# Nanobody variants against a Leptospira acetyltransferase

The target is an acetyltransferase (GNAT) domain protein from Leptospira.

Target sequence: MELPSYKDYFLKPISETNLELFQCDSELESYFKLDAQDSESELISKNYFLHCNGIEEPLVGFCLSNSAINTVLEFRQIIPHNTQYKAYPAVLIGRFATHSKYQGNGFGKIVLGLLKSWFITNNKTGCRFLIVDARKEAVNFYKNSGFEDYPEQPPDSNNILMYFDLKDFQLEVRKRIPEN

Starting nanobody, numbered sequentially along the chain: EVQLQASGGGLVQAGGSLRLSCAASGRTYNTIAAAWFRQAPGKEREFVTAINLAVGSTSYTDSVKGRFTISRDNAKNTVYLEMNSLKPEDTAVYYCATQLYTLEPDPDNPSDYNYWGQGTQVTVSS

Folding the sequences together gives this model.
């Protein structure tokens, strides 16, 4: 399966990324440099980096896993059927870090856009939602990309579970160009 | 769903300047790029310039490089086209358009843009 791209921006798997050029928050940097390969070998995650032509450093590192999200009333209002699912299939965006030199430049938003496009076609499994367990300081970043708070947050969590409805995006992409 | 409102056109003498605006409303968070196209009488709509709304990178058709500048104000969901050193051949209806994230978009191709404004007339007299 070919990895997604947009103009000069493209993804590489971690196995093709020079991690010596990647710097970020120390906990996340340690994950990518020390733990990520074991996580992949155990089939727990897949790890990717955003690159750009003309920039040597990897710009954003992130990992993806299959997951599920429990149903809530809000999902019944947006999923138009009477089936009583207890959970819906999702992709979890785990560890998500922008290179420390390049923070605030919009590269994280590029990654989220590529993921939206990537998971609406040719998936090996069903996937209704992208989900993220966002640190409180990152919530606005995800809200500005169309993620919403999950209404039933775990007690005592320092993080906010958020979701993006891939079906809503798929319907928007399938619209024809409007007449002028 | 995104609605686009283009404005700022008018009549100007050659060598003059105009600033076009394209205000977006609605669900803009899925949009990767905005662009200006133009269509002169009897011609096909042609690409002028585009901007990536996330990172701010830009591209220009050769005939406007150095004279036109595209910019954005993400807080206002508005894209601007600053047009300087205008020439009579710049006379056209200018359309703004936005492009959703897709796997292989072509910023130069009108068919890859999902939402279009109504257009604003720019007329450059000699």
């Amino acid at each position: 399966m070919e990895l997604p791209s947009y103009k000069d921006y493209f993804l590489k798997p971690i196995s093709e990324t020079n991690l010596e050029l990647f710097q970020c928050d120390s906990e996340l940097e340690s994950y990518f440099k020390l733990d990520a390969q074991d996580s992949e070998s155990e089939l727990i995650s897949k790890n990717y980096f955003l690159h750009c032509n003309g920039i040597e450093e990897p710009l954003v590192g992130f990992c993806l896993s299959n997951s599920a999200i429990n149903t809530v009333l809000e999902f019944r209002q947006i999923i138009p059927h009477n089936t009583q699912y207890k959970a819906y299939p999702a992709v979890l965006i785990g560890r998500f870090a922008t290179h420390s030199k390049y923070q605030g430049n919009g590269f994280g938003k590029i990654v989220l856009g590529l993921l939206k496009s990537w998971f609406i076609t040719n998936n090996k499994t069903g996937c209704r939602f992208l989900i993220v367990d966002a640190r409180k300081e990152a919530v606005n970043f995800y809200k500005n990309s169309g993620f919403e708070d999950y209404p039933e947050q775990p007690p005592d969590s320092n993080n906010i579970l958020m979701y993006f409805d891939l079906k809503d995006f798929q319907l928007e992409v399938r619209k024809r160009i409007p007449e002028n | 769903e995104v609605q686009l409102q283009a404005s700022g056109g008018g009549l100007v003498q050659a060598g003059g300047s105009l600033r076009l605006s394209c205000a977006a409303s609605g669900r803009t968070y899925n949009t990767i790029a905005a662009a200006w196209f133009r269509q002169a009488p009897g011609k096909e709509r042609e690409f002028v310039t585009a901007i990536n709304l996330a990172v701010g990178s830009t591209s220009y058709t050769d005939s406007v490089k150095g004279r036109f500048t595209i910019s954005r104000d993400n807080a206002k969901n508005t894209v601007y086209l600053e047009m300087n050193s205008l020439k009579p051949e710049d006379t056209a209806v200018y359309y703004c358009a936005t492009q959703l994230y897709t796997l292989e978009p072509d910023p130069d191709n009108p068919s890859d843009y999902n939402y279009w404004g109504q257009g604003t007339q720019v007329t450059v007299s000699s």

All structures and substitution effects described here come from computational prediction, not from measurement.

## 1. Arg27 to Tyr

Replacing the binder's Arg27 with Tyr is predicted to be strongly deleterious. In the starting design, which is the initial template, this CDR1 arginine forms a salt bridge with target Asp168. Neutral tyrosine cannot supply that pairing, which may explain why the variant has no reliable docked position.

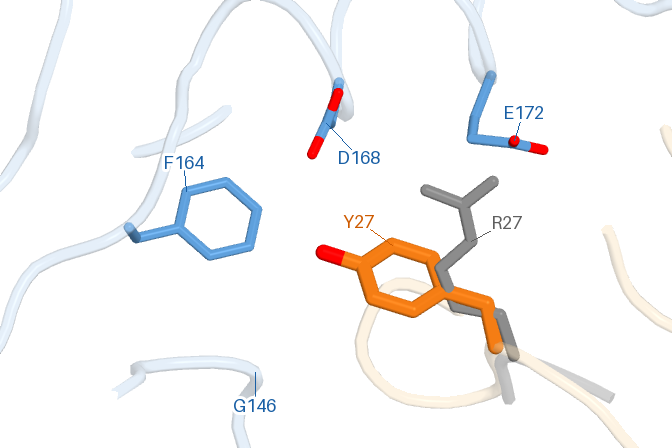
Arg27 to Tyr near target Phe164, Asp168 and Glu172, with the old side chain gray, the new one orange and target residues blue. Dashes in these pictures mark polar contacts in a single prediction; the text counts only contacts that most of the models share.

## 2. Tyr115 to Ile

The calculation heavily disfavors Tyr115 to Ile in CDR3. The tyrosine rests against target Glu172 and hydrogen-bonds to it. Isoleucine is shorter and has no polar group, so it probably preserves neither interaction, and the binder's placement becomes uncertain.

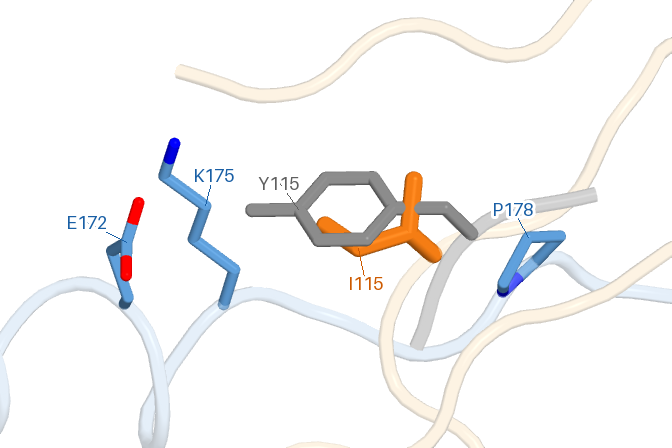
Tyr115 to Ile beside target Glu172, Lys175 and Pro178.

## 3. Tyr113 to Lys

Tyr113 to Lys, also in CDR3, is predicted to destabilize the complex severely. No dependable pose emerges, yet the tyrosine has no persistent target contact to lose. The contacts leave this unexplained, though the ring might support the loop's shape.

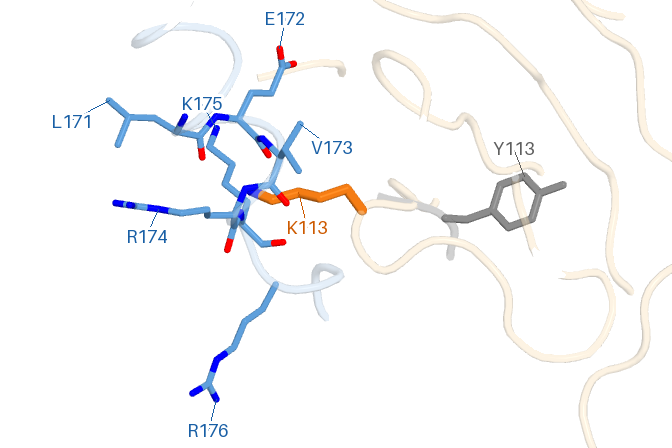
Tyr113 to Lys, overlaid on the template's pose near target Glu172, Arg174 and Lys175.

## 4. Ile32 to Gly

Changing CDR1 Ile32 to Gly is strongly disfavored. The isoleucine lies against the ring of target Tyr6. Glycine removes that nonpolar surface and frees the backbone, either of which could account for the loss of a well-defined complex.

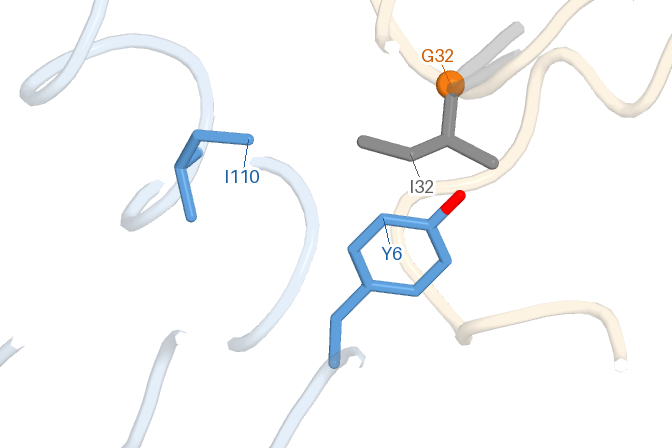
Ile32 to Gly, overlaid on the template's pose beside target Tyr6 and Ile110.

## 5. Ile32 to Met and Tyr101 to Thr

Together, Ile32 to Met and Tyr101 to Thr are predicted to be neutral, and the template is unchanged. Met32 meets target Ile110 instead of Tyr6. In CDR3, Thr101 keeps the tyrosine's contact with target Gly113 and its backbone hydrogen bond to Ser117, but loses the hydrogen bond to the Lys109 backbone. Binder Tyr29 also parts from target Phe164. Both positions appear to allow some variation, although opposing effects could be cancelling.

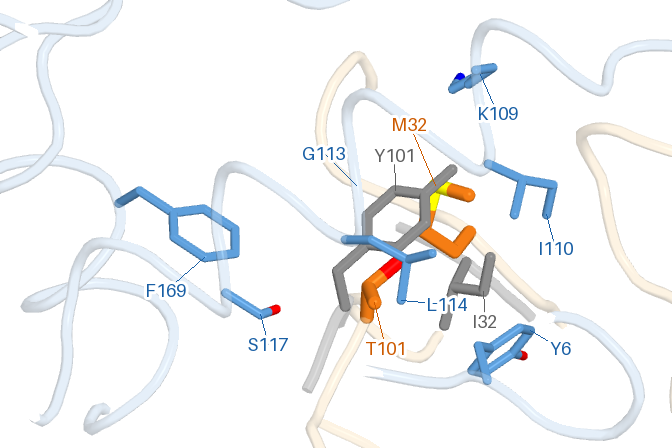
Ile32 to Met and Tyr101 to Thr among target Tyr6, Lys109, Ile110, Gly113 and Ser117.

## 6. Tyr29 to Phe and Ala33 to Ile

The CDR1 pair Tyr29 to Phe and Ala33 to Ile is predicted to be beneficial and becomes the template. Phe29 stays against target Ser145, Gly146 and Phe164, and its backbone gains a hydrogen bond to Lys116. Ile33 sits against target Tyr6, which alanine only grazed, while binder Leu103 loses touch with target Pro4. Fuller coverage of Tyr6 is a plausible cause, but neither substitution can be credited alone.

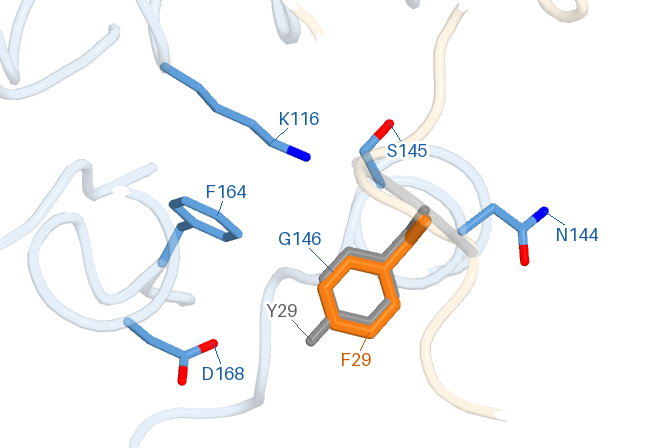
Tyr29 to Phe near target Lys116, Ser145, Gly146 and Phe164.

## 7. Asn52 to Phe

The calculation weighs heavily against Asn52 to Phe in CDR2. Asparagine already touches target Tyr6, and the variant cannot be placed with confidence. Although aromatic rings often pair well, this site may lack room for one or may need a polar group.

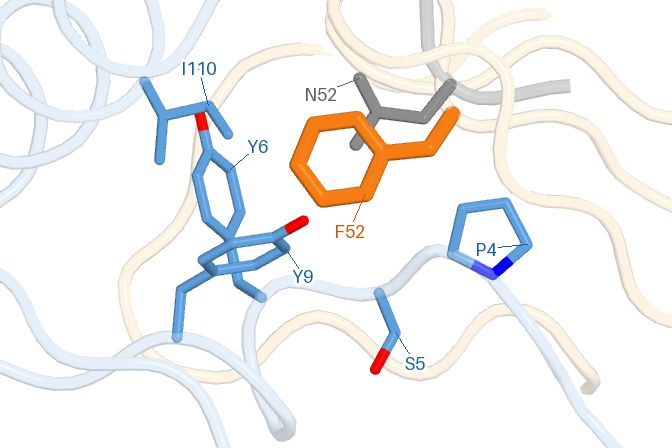
Asn52 to Phe near target Tyr6, Tyr9 and Ile110.

## 8. Tyr101 to Phe

Tyr101 to Phe is predicted to stabilize the complex and is carried forward. The binder gives up its hydrogen bonds from this position to the target's Lys109 backbone and to Ser117. The ring stays over target Gly113 and now reaches Ile110. Without a hydroxyl to satisfy, it may settle better onto this largely nonpolar helix face.

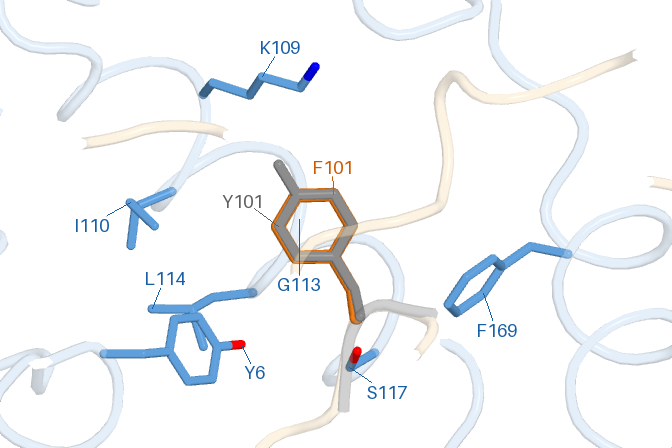
Tyr101 to Phe near target Lys109, Ile110, Gly113 and Ser117.

## 9. Phe101 to Asp

A large penalty is predicted for Phe101 to Asp, and no credible pose remains. The substitution removes the ring from target Ile110 and Gly113 and offers them a carboxylate, which is costly to shield from water. Since small, uncharged threonine was tolerated alongside Met32, charge is a likelier problem than size alone.

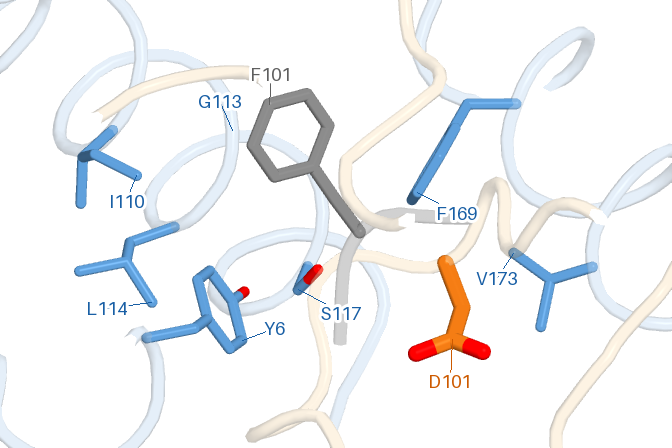
Phe101 to Asp, overlaid on the template's pose near target Ile110, Gly113 and Leu114.

## 10. Asn30 to Ile

Asn30 to Ile in CDR1 is predicted to be highly deleterious. The asparagine hydrogen-bonds to target Lys116 and Glu172 while leaning on Phe169. An isoleucine side chain can neither donate nor accept such bonds, a likely reason that the docking becomes unreliable.

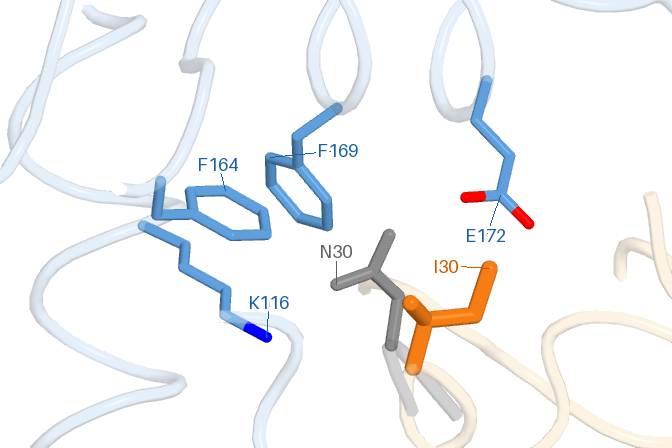
Asn30 to Ile, overlaid on the template's pose among target Lys116, Phe169 and Glu172.

## 11. Phe29 to Tyr and Asp112 to Ser

The calculation favors Phe29 to Tyr combined with Asp112 to Ser, and both enter the template. The restored tyrosine keeps the ring contacts with target Ser145, Gly146 and Phe164 and adds a hydrogen bond to Asp168. Binder Asn52 gains another to target Tyr6. CDR3 position 112 has no lasting target contact as either residue, but could act through charge or loop shape, so the gain cannot be assigned to Tyr29 alone.

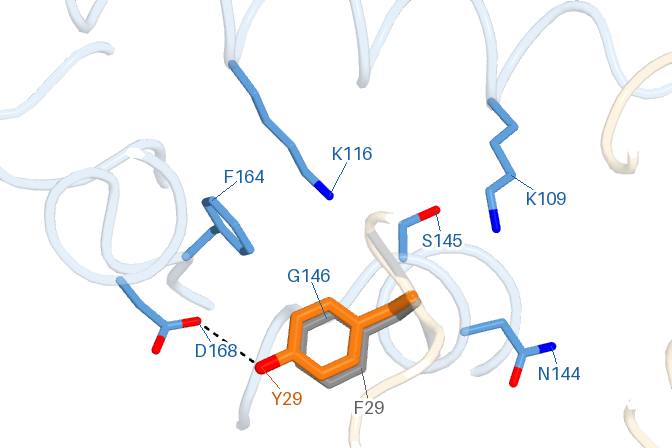
Phe29 to Tyr near target Ser145, Gly146, Phe164 and Asp168.

## 12. Phe101 to Tyr

Returning Phe101 to Tyr is disfavored, so phenylalanine stays. In this template its ring touches target Tyr6, Gly113 and Leu114. Tyrosine recovers the hydrogen bonds to the target's Lys109 backbone and Ser117 and meets Ile110, but leaves Tyr6 and Leu114. Elsewhere, binder Tyr29 trades its hydrogen bond to target Asp168 for a backbone bond to Lys116, and binder Asn52 loses its bond to Tyr6. The hydroxyl seems to impose a less favorable fit, consistent with variant 8.

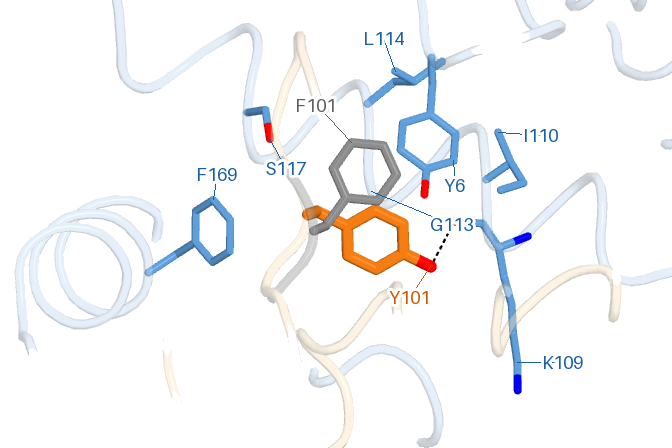
Phe101 to Tyr near target Tyr6, Lys109, Gly113, Leu114 and Ser117.

## 13. Pro107 to Glu

Pro107 to Glu in CDR3 is predicted to be beneficial and is retained. The proline has no consistent target contact in this template, whereas glutamate forms a salt bridge with target Lys7. That charge pairing probably supplies the gain, even though binder Arg27 now lies near the similarly charged target Lys175.

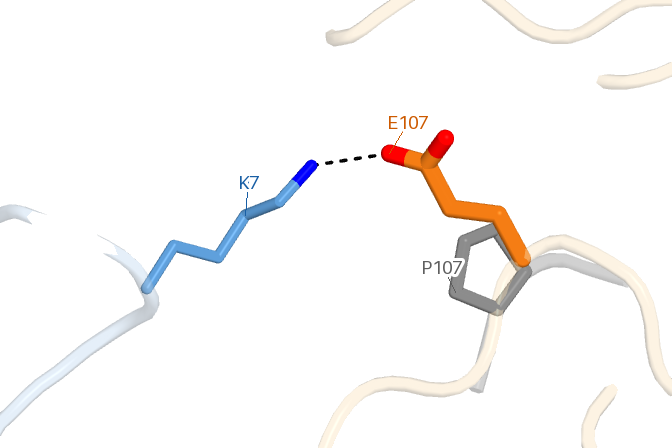
Pro107 to Glu beside target Lys7.

## 14. Pro105 to His and Tyr113 to Lys

Combining Pro105 to His with Tyr113 to Lys is predicted to destabilize the complex greatly, leaving its geometry unresolved. Pro105 in CDR3 nestles against target Tyr6 and Lys7, while Tyr113 still makes no regular contact. Lys113 was already strongly disfavored alone in variant 3, so this result says little about histidine at 105.

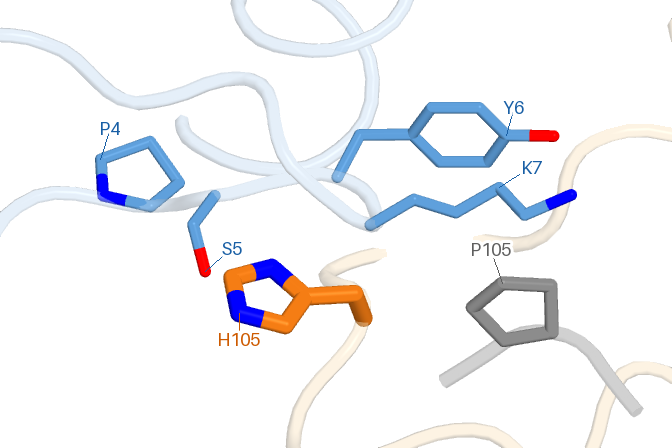
Pro105 to His, overlaid on the template's pose near target Pro4, Tyr6 and Lys7.

## 15. Ala54 to Glu

Ala54 to Glu in CDR2 is disfavored by the calculation. Alanine fits against target Lys109 and Ile110. Glutamate keeps the Lys109 contact and makes a salt bridge there, but loses Ile110. Binder Tyr29 also gains a backbone hydrogen bond to Lys109, and binder Arg27 moves away from target Lys175. These apparent gains may not repay the loss of a close nonpolar fit.

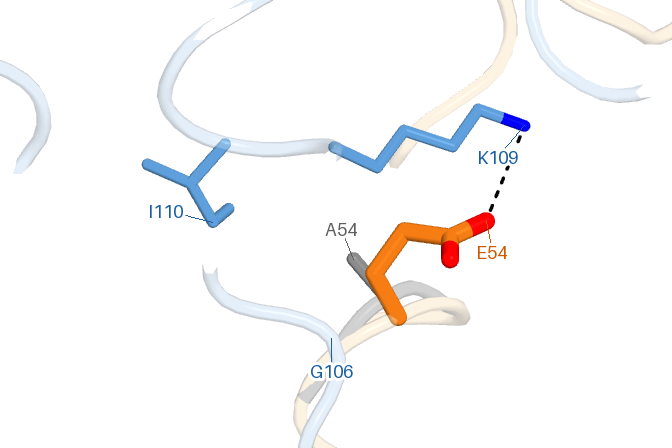
Ala54 to Glu beside target Gly106, Lys109 and Ile110.

## 16. Val55 to His and Asn114 to Tyr

Val55 to His with Asn114 to Tyr is predicted to be severely deleterious, with no trustworthy binding mode. In CDR2, Val55 tucks against target Gly106, Phe107 and Ile110, where a larger, polar histidine might fit poorly. Asn114 in CDR3 has no stable target contact, but either substitution could be responsible.

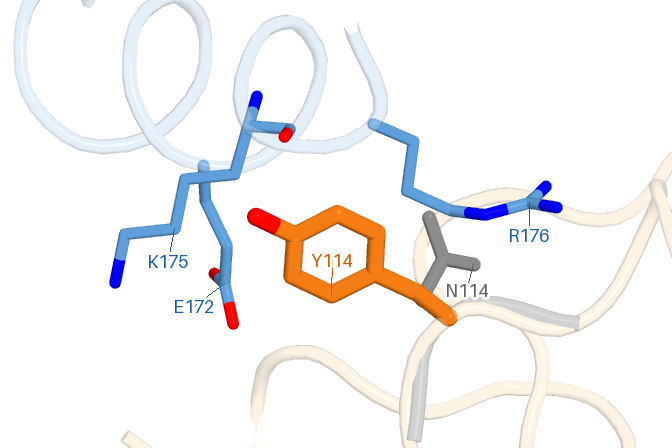
Asn114 to Tyr, overlaid on the template's pose near target Glu172, Lys175 and Arg176.

## 17. Glu107 to Leu

Glu107 to Leu is predicted to destabilize the complex, so glutamate is kept. Leucine only brushes target Lys7 and cannot form the salt bridge. Binder Arg27 again moves away from target Lys175, without rescuing the variant. With proline also less favored than glutamate, the negative charge appears to be what matters here.

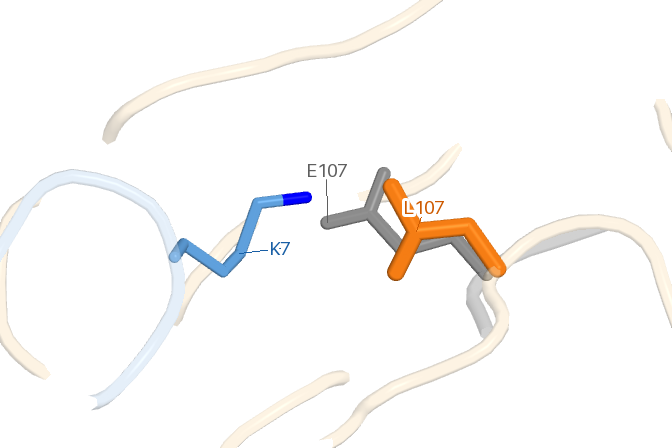
Glu107 to Leu beside target Lys7.

## The final design and what the target favors

The best design is variant 13, which differs from the start by Ala33 to Ile, Tyr101 to Phe, Pro107 to Glu and Asp112 to Ser. Its interface is modelled with confidence, and the calculation strongly favors it over the starting nanobody.

Final sequence: EVQLQASGGGLVQAGGSLRLSCAASGRTYNTIIAAWFRQAPGKEREFVTAINLAVGSTSYTDSVKGRFTISRDNAKNTVYLEMNSLKPEDTAVYYCATQLFTLEPDEDNPSSYNYWGQGTQVTVSS

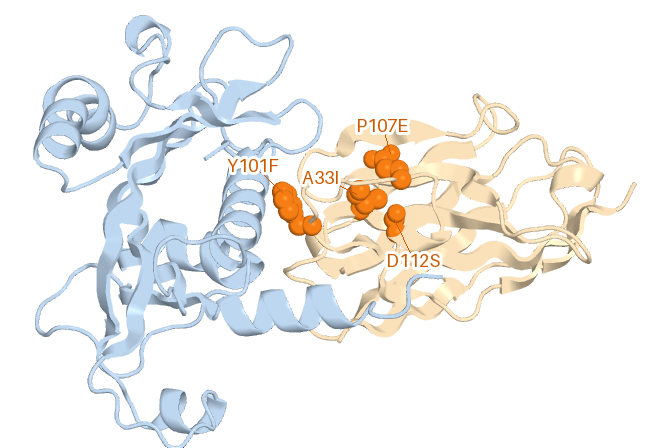
The final complex, with the target pale blue, the binder pale orange and side chains that differ from the start as orange spheres.

The predictions favor nonpolar cover for target Tyr6 and the helix face around Ile110, Gly113 and Leu114. On the binder, that means Phe at 101 rather than Tyr or Asp, a hydrophobic side chain at 32, and small Ala at 54 rather than Glu. Val55 and Pro105 add to this cover, although neither was changed alone. Asn52 provides a compact polar partner for target Tyr6.

Around target Asp168 and Glu172, the predictions favor charge pairing and hydrogen bonds, supplied by binder Arg27, Asn30 and Tyr115. Binder position 29 accommodates either Tyr or Phe against target Ser145, Gly146 and Phe164. Target Lys7 is best matched by an acidic side chain at binder position 107.

The calculations argue against replacing those polar anchors with greasy or uncharged side chains, and against Gly at 32, Phe at 52 or Lys at 113, even though 113 makes no steady contact. A new salt bridge or hydrogen bond is not enough by itself: at binder positions 54 and 101, the predictions prefer the nonpolar fit.